# Designing a nanobody against an SH3 domain-containing protein

The target is an SH3 domain-containing protein from Pleosporales, possibly just one domain of it: MSNTPRRPRLQPRPIRVKAIHAFSAQRSSELSLSPGDEIVVCEINEIGWTFGRCLANGRSGWFPITYTEDVGVEMTLERL

The starting nanobody, numbered sequentially rather than by an antibody scheme, is: QVQLVESGGGSAQPGGSLRLSCAVSGSISIILRMGWFRQAPGKQRELVARIRNLDDSTNYADSVKGRFTISRDNGWNTVYLQSNSLKPEDSAVYYCNVRVVLSGTPGIDYYWGQGTQVTVSS

Computed backbone of the complex, before any changes:
């Protein structure tokens, strides 16, 4: 809690992203990504660090949003 | 908070070219992706082309591959669509779209331009 820049919170609509590039956590608060990992986003700060939970392994942490692409509901809304 | 202004639409003959531009401004921390969509009367809006910030990778609709090229300026302030070898079926309203991380009030959101008409005579 005290080591996290921000408390996780849910977005108004669920946001799901998929990693498109590997990211190696350098701190225990960070989430390592492998390409293809799907993450449920809980919160994003204004510089693009994002807190979420990896669906494959249940781990949570901060990662850079630019290493991911949106999936699911947001992709559908983009088409409309 | 975020404004998108399309330009460069108009009329063309079959085989002609148009270059569309979309200027993006506002309270943006990161542009994640920019793209172009189009909608003809009575049809659903469809993706034409998009470009990603991470690696400049692109995606194109099959119907425009080899004819259209998406690009951006160095600062991610403007996205372009170079539309060559135009066909009557390319006639539509073209919309730019961006996915962004907002500054000031953190969040991920999508913004749409108002559209620019492209008309290719038959």
């Amino acid at each position: 809690m005290s080591n996290t820049p921000r408390r996780p919170r849910l977005q108004p609509r669920p946001i799901r992203v998929k990693a498109i590039h590997a990211f190696s956590a350098q701190r225990s608060s960070e989430l390592s990504l492998s390409p293809g990992d799907e993450i449920v986003v809980c919160e994003i700060n204004e510089i693009g660090w994002t807190f979420g939970r990896c669906l494959a392994n249940g781990r949570s942490g901060w990662f850079p949003i630019t290493y991911t692409e949106d999936v699911g509901v947001e992709m559908t809304l983009e088409r409309l | 908070q975020v404004q998108l202004v399309e330009s460069g639409g108009g009329s063309a003959q079959p085989g002609g070219s148009l270059r569309l531009s979309c200027a993006v401004s506002g309270s943006i921390s990161i542009i994640l992706r920019m793209g172009w969509f189009r909608q003809a009367p009575g049809k659903q809006r469809e993706l034409v082309a998009r470009i990603r910030n991470l690696d400049d990778s692109t995606n194109y609709a099959d119907s425009v591959k080899g004819r259209f090229t998406i690009s951006r300026d160095n600062g991610w302030n403007t996205v372009y669509l170079q539309s060559n070898s135009l066909k009557p079926e390319d006639s539509a309203v073209y919309y730019c779209n961006v996915r962004v991380v907002l500054s000031g009030t953190p969040g991920i959101d999508y913004y749409w331009g108002q559209g620019t008409q492209v008309t290719v005579s038959s």

Every structure and outcome here comes from comparing computed predictions, and none is measured.

## Trial 1: Y110P

Q: What does proline do in place of the binder's CDR3 tyrosine?

A: The swap is predicted to be harmless but no help. It trades an aromatic ring for a stiffer backbone, yet neither version docks convincingly, so there are no contacts to compare. The starting design remains the incumbent, the best so far.

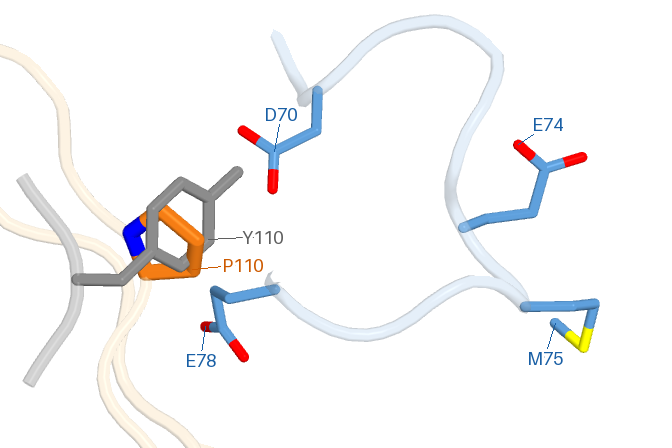
Y110P beside target D70, E74, M75 and E78, with the old side chain in gray, the new in orange and target residues in blue. Here and below, any dashes link polar atoms that lie close in one sampled model; the discussion ignores those that don't recur across predictions.

## Trial 2: G104Y

Q: How does a large ring fare in place of a CDR3 glycine?

A: Predicted binding is about the same. Tyrosine offers more surface to bury, but the binder's placement stays uncertain, and the swap is dropped.

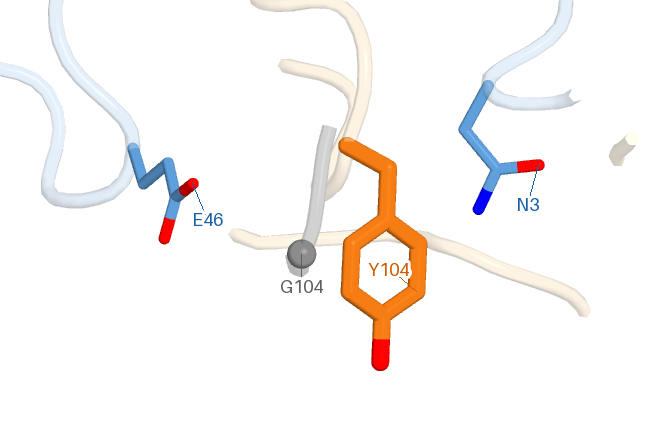
G104Y with target N3 and E46.

## Trial 3: I30L+G104S

Q: What about leucine in CDR1 with a small polar serine in CDR3?

A: The pair is predicted to be neutral. These modest changes leave the binder without a reliable position on the target, and neither is kept.

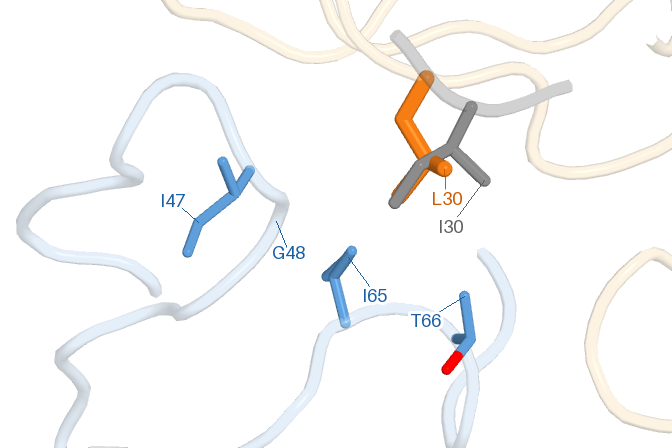
I30L with target I47, G48, I65 and T66.

## Trial 4: R99I+G104F

Q: What happens when CDR3 takes on two hydrophobic side chains?

A: This variant is predicted to bind worse and is discarded. It gives up a positive charge, but with no trustworthy complex before or after, contacts cannot explain the decline.

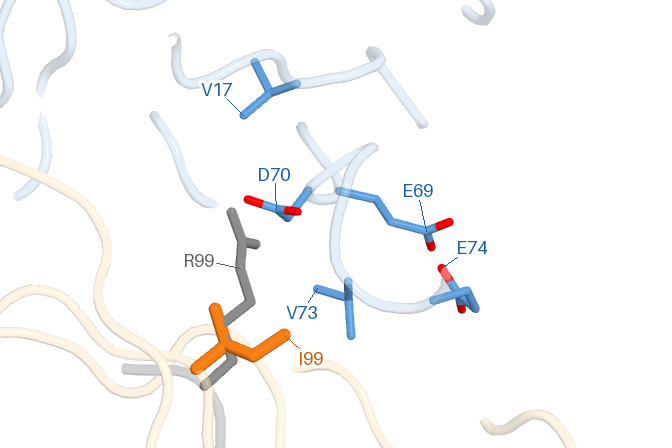
R99I with target V17, E69, D70, V73 and E74.

## Trial 5: P106R+G107T

Q: What follows from replacing a proline and glycine in CDR3 with arginine and threonine?

A: Together they are predicted to stabilize the complex, giving a new incumbent. A defined binding mode appears, with binder R106 lying against target I44, N45 and E46 and forming a salt bridge to E46. Arginine suits such a patch, having a long stem for packing and a charged tip for the acid. Binder T107 makes no lasting contact, but it may reshape the loop, so the credit belongs to the pair.

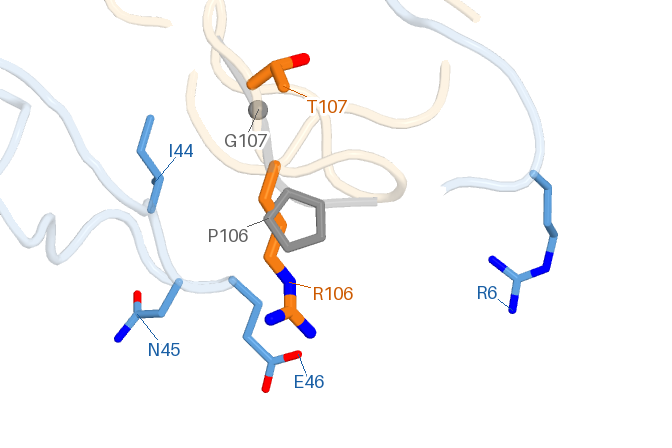
P106R+G107T with target R6, I44, N45 and E46.

## Trial 6: V101Y+R106N

Q: How does CDR3 respond to tyrosine at 101 and asparagine at 106?

A: The variant is predicted to bind far worse and is dropped. In the incumbent, binder V101 rests on target I44 and R106 pairs with E46, whereas the variant has no dependable docking. Tyrosine may crowd I44, and asparagine cannot form a salt bridge, so either could be responsible.

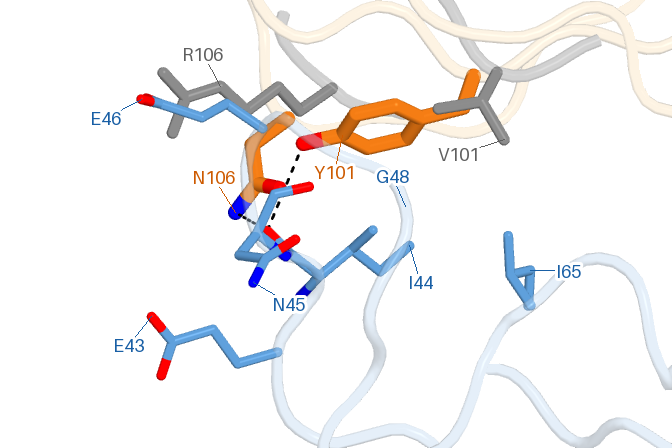
V101Y+R106N with target I44, N45, E46 and I65.

## Trial 7: N53R

Q: Does an extra arginine in CDR2 change anything?

A: It is predicted to be harmless, with no clear gain. Old and new side chains alike only graze target T66. The binder shifts and its Y110 meets target D70, but the incumbent stays.

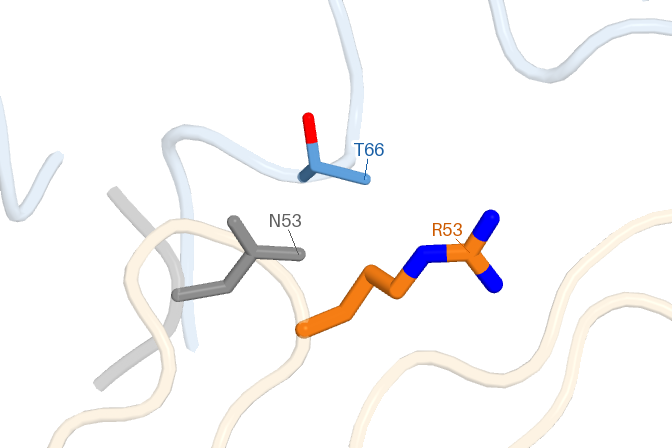
N53R with target T66.

## Trial 8: R106F+I108Y

Q: What do aromatic rings do at these two CDR3 positions?

A: They are predicted to destabilize the complex severely and are rejected. Binder I108 ordinarily nestles against target I44 and I65, near the bridge from R106 to E46. With both replaced, the binder loses its defined placement. Lost charge, excess bulk or both could account for this.

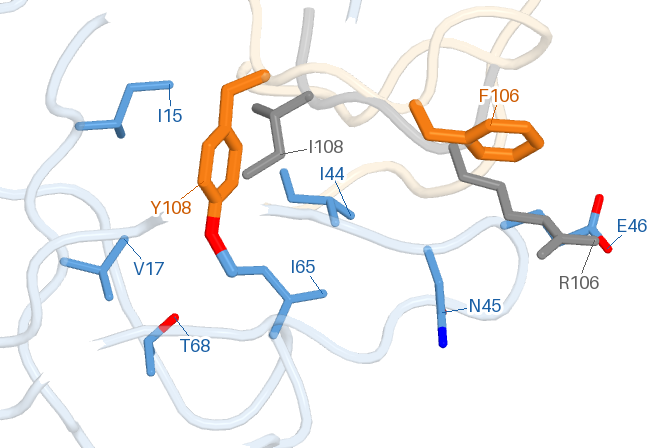
R106F+I108Y with target I44, N45, E46 and I65.

## Trial 9: R52W

Q: What comes of trading a CDR2 arginine for tryptophan?

A: The swap is predicted to be helpful, and this design becomes the incumbent. Binder R52 forms a salt bridge with target E69. W52 instead hydrogen-bonds to E69, as its ring NH allows, and lies against M75.

The binder also moves: its R99 gains a salt bridge to target D70 and its Y110 settles on D70, while its W112 leaves target L80. Keeping a polar partner for E69 while adding nonpolar surface probably helps, as may the repositioning.

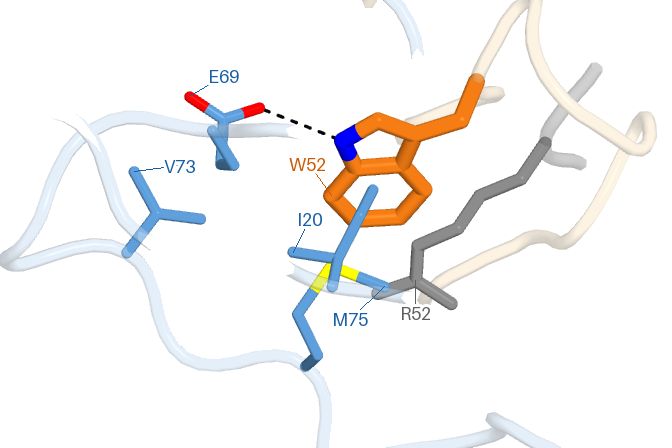
R52W with target I20, E69, V73 and M75.

## Trial 10: T58Q

Q: How does the longer glutamine fare at CDR2 position 58?

A: It is predicted to be very harmful and is not kept. Binder T58 only brushes target R79, Q58 has no steady partner, and the binder shifts. So faint a contact hardly explains the loss; threonine's branched side chain may instead support the local fold.

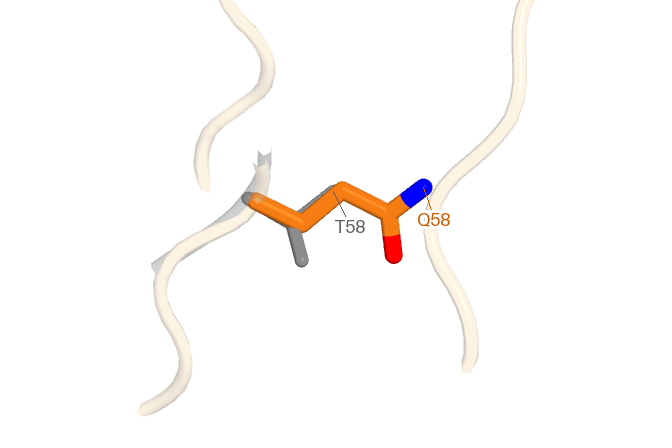
T58Q, with the old binder laid onto the new pose and no target residue close enough to draw.

## Trial 11: N59D

Q: What if this CDR2 amide becomes an acid?

A: Predicted binding hardly changes, so the incumbent stands. Binder N59 rests against target L77, while D59, in a shifted complex, just skims T76. That particular contact appears to matter little.

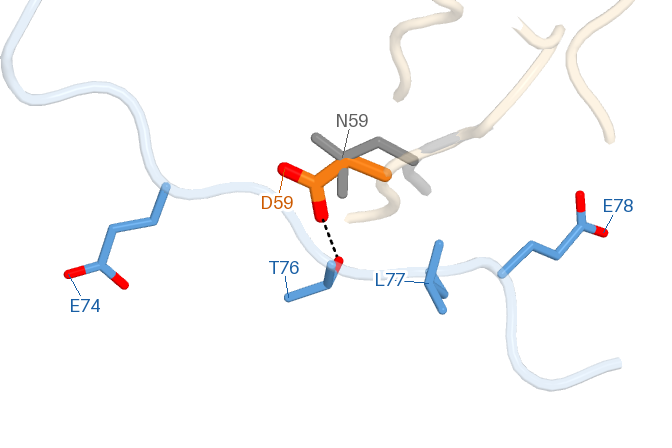
N59D with target E74, T76, L77 and E78.

## Trial 12: S57R

Q: What does arginine do in place of a CDR2 serine?

A: The design is predicted to bind better and takes over as incumbent. Binder S57 has no consistent target contact, but R57 lies along target I20 and hydrogen-bonds to its backbone. Binder L54 also gains contact with target T66. Arginine's reach probably lets CDR2 hold a target loop that serine is too short to engage.

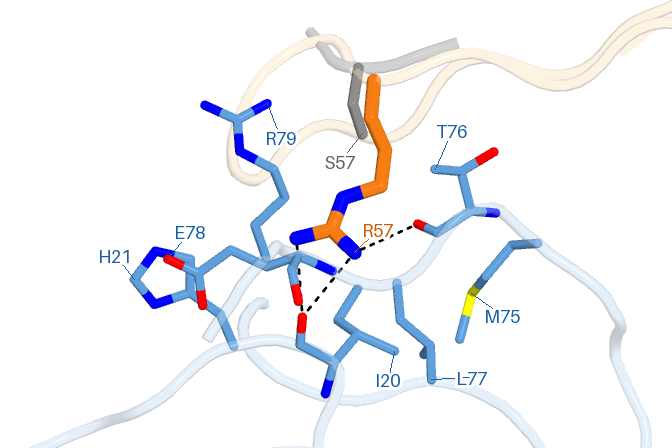
S57R with target I20, H21, M75 and R79.

## Trial 13: V100A

Q: What is the effect of trimming a CDR3 valine to alanine?

A: Binding is predicted to be worse, so valine stays. Neither side chain steadily touches the target, yet the binder shifts. Contacts offer no explanation, though valine may brace CDR3 from within.

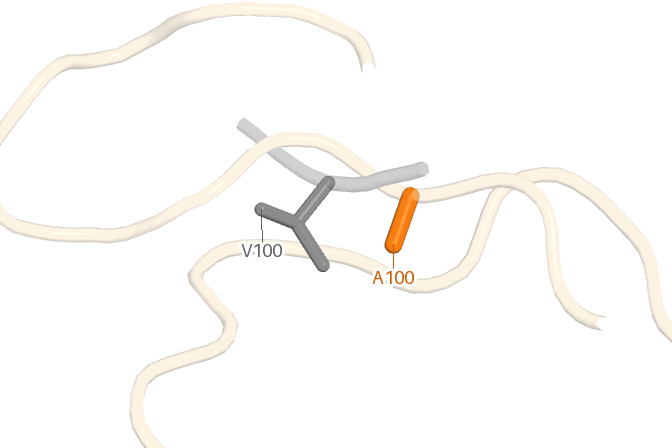
V100A, with no target residue close enough to draw.

## Trial 14: R99K

Q: Can lysine stand in for arginine in CDR3?

A: The swap is predicted to destabilize the complex greatly and is rejected. Binder R99 forms salt bridges with both E69 and D70 on a target strand, while the lysine variant has no reliable placement. Since the charge is unchanged, shape is the likely issue: arginine's broad, flat tip can span neighboring acids more readily than lysine's single amino group.

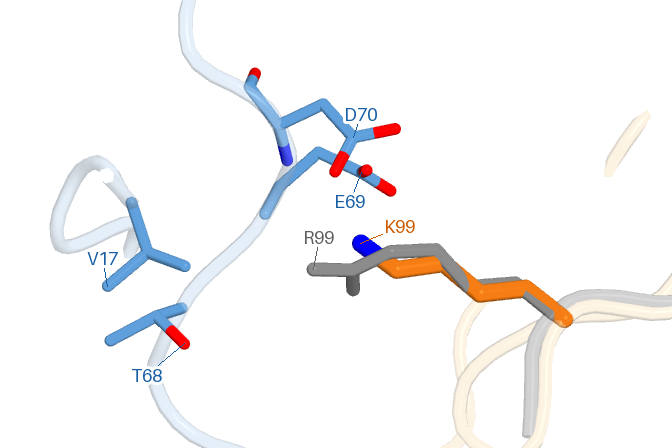
R99K laid onto the earlier design's pose, with target V17, T68, E69 and D70.

## Trial 15: R57S+R106P

Q: What happens when these CDR2 and CDR3 positions revert to their starting residues?

A: The reversal is predicted to be harmful, and both arginines stay. Binder S57 loses the hold on target I20. P106 still lies against target I44, N45 and E46, but without the salt bridge.

As the binder shifts, its W52 leaves target M75 and its L54 leaves I20 and T66. New hydrogen bonds, from binder R99 to the target's T68 backbone and from the binder's G104 backbone to target E46, apparently do not compensate. Docking thus survives without R106, though each swap's share of the loss is unknown.

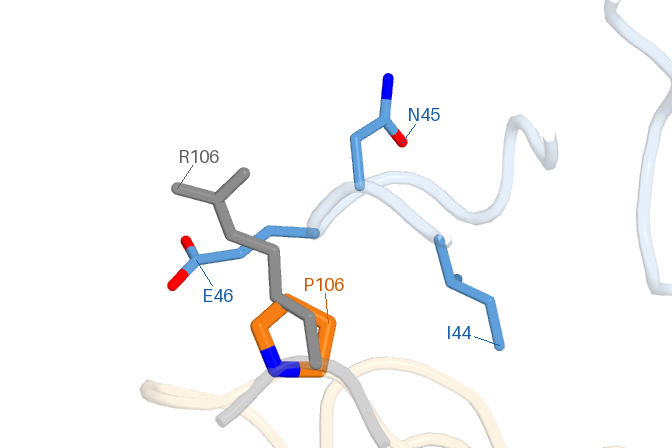
R106P with target I44, N45 and E46.

## Trial 16: W52V+Y110N

Q: How do smaller residues fare in place of aromatics in CDR2 and CDR3?

A: The result is predicted to bind far worse and is set aside. In the incumbent, binder W52 hydrogen-bonds to target E69 and touches M75, while Y110 both leans on and hydrogen-bonds to D70. The variant no longer docks convincingly. Valine's side chain cannot hydrogen-bond and asparagine lacks tyrosine's reach, so either swap may loosen the grip on these acids.

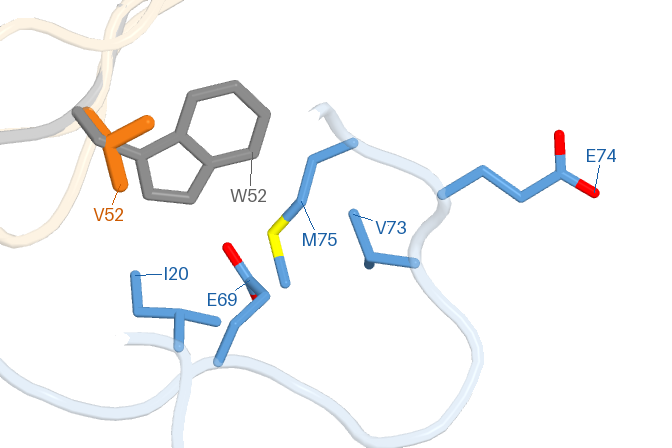
W52V laid onto the earlier design's pose, with target I20, E69, V73 and M75.

## Trial 17: N53R+G104S

Q: What do two previously tried swaps, in CDR2 and CDR3, do together?

A: The combination is predicted to be helpful and becomes the incumbent. Contacts do not show why: binder position 53 still only grazes target T66, and 104 has no steady partner before or after. Both swaps appeared in neutral trials on earlier designs, so the gain may depend on their pairing or on the changes made since.

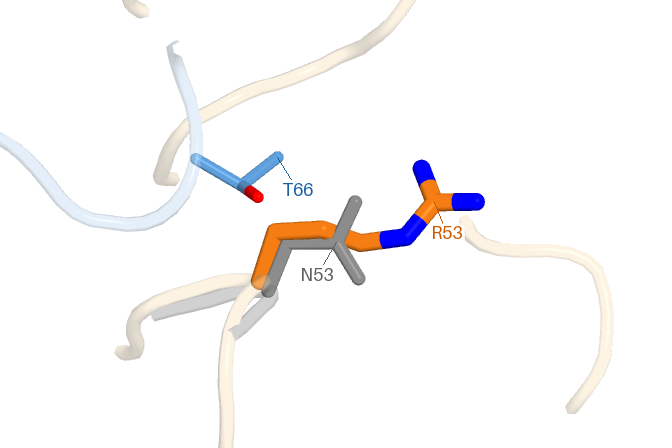
N53R with target T66.

## Trial 18: R33H+V101L

Q: What about histidine in CDR1 with leucine in CDR3?

A: These swaps are predicted to be strongly harmful, and the incumbent stays. Binder R33 forms salt bridges with target E69 and D70, whereas the shorter, mostly neutral H33 keeps no steady contact. L101 touches target I44 as valine does.

The binder shifts, its S29 bonding to the target's E46 backbone and its W52 reaching I20. However, W52 loses its hydrogen bond to E69, and binder L54 leaves I20 and T66. The lost salt bridges are the likelier cause, but leucine's part is not isolated.

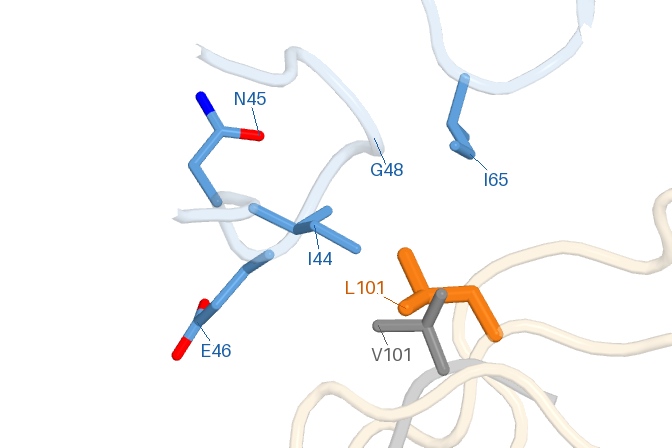
V101L with target I44, N45, E46 and I65.

## What this target wants from a binder

The best design overall comes from trial 17 and carries R52W+N53R+S57R+G104S+P106R+G107T. It is predicted to bind far better than the start, with moderate confidence in the modelled interface.

Its sequence is: QVQLVESGGGSAQPGGSLRLSCAVSGSISIILRMGWFRQAPGKQRELVARIWRLDDRTNYADSVKGRFTISRDNGWNTVYLQSNSLKPEDSAVYYCNVRVVLSSTRTIDYYWGQGTQVTVSS

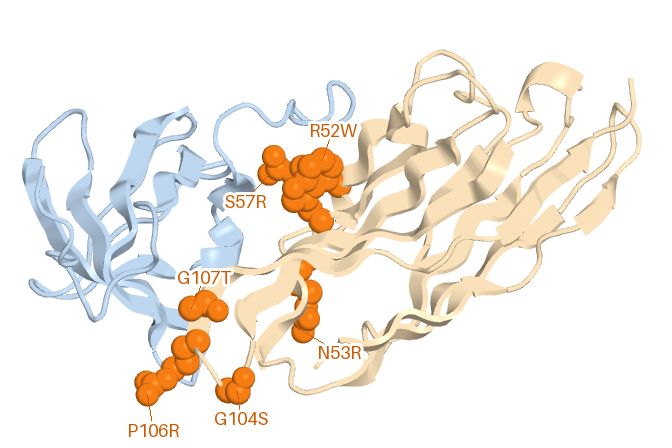
The whole final complex, with the target in pale blue, the binder in pale orange and side chains that differ from the start as orange spheres.

The predictions favor surrounding target E69 and D70 with arginines and hydrogen-bonding aromatics. Binder R33 and R99 form salt bridges with both acids, W52 bonds to E69, and Y110 bonds to D70. Long side chains also suit two other spots: binder R106 pairs with target E46, and R57 holds the I20 backbone while touching R79.

Aliphatic side chains supply much of the remaining modelled fit. Binder V101 and I108 cover target I44, I108 and L32 meet I65, and L32 and L54 share T66, with L54 extending to I20, H21 and Y67.

The predictions disfavor lysine at binder position 99, glutamine at 58 and alanine at 100, although the last two positions have little or no target contact. With less certainty, because the swaps come in pairs, they also argue against removing the arginines at 33 and 106, shrinking the aromatics at 52 and 110, or placing bulky rings beside target I44.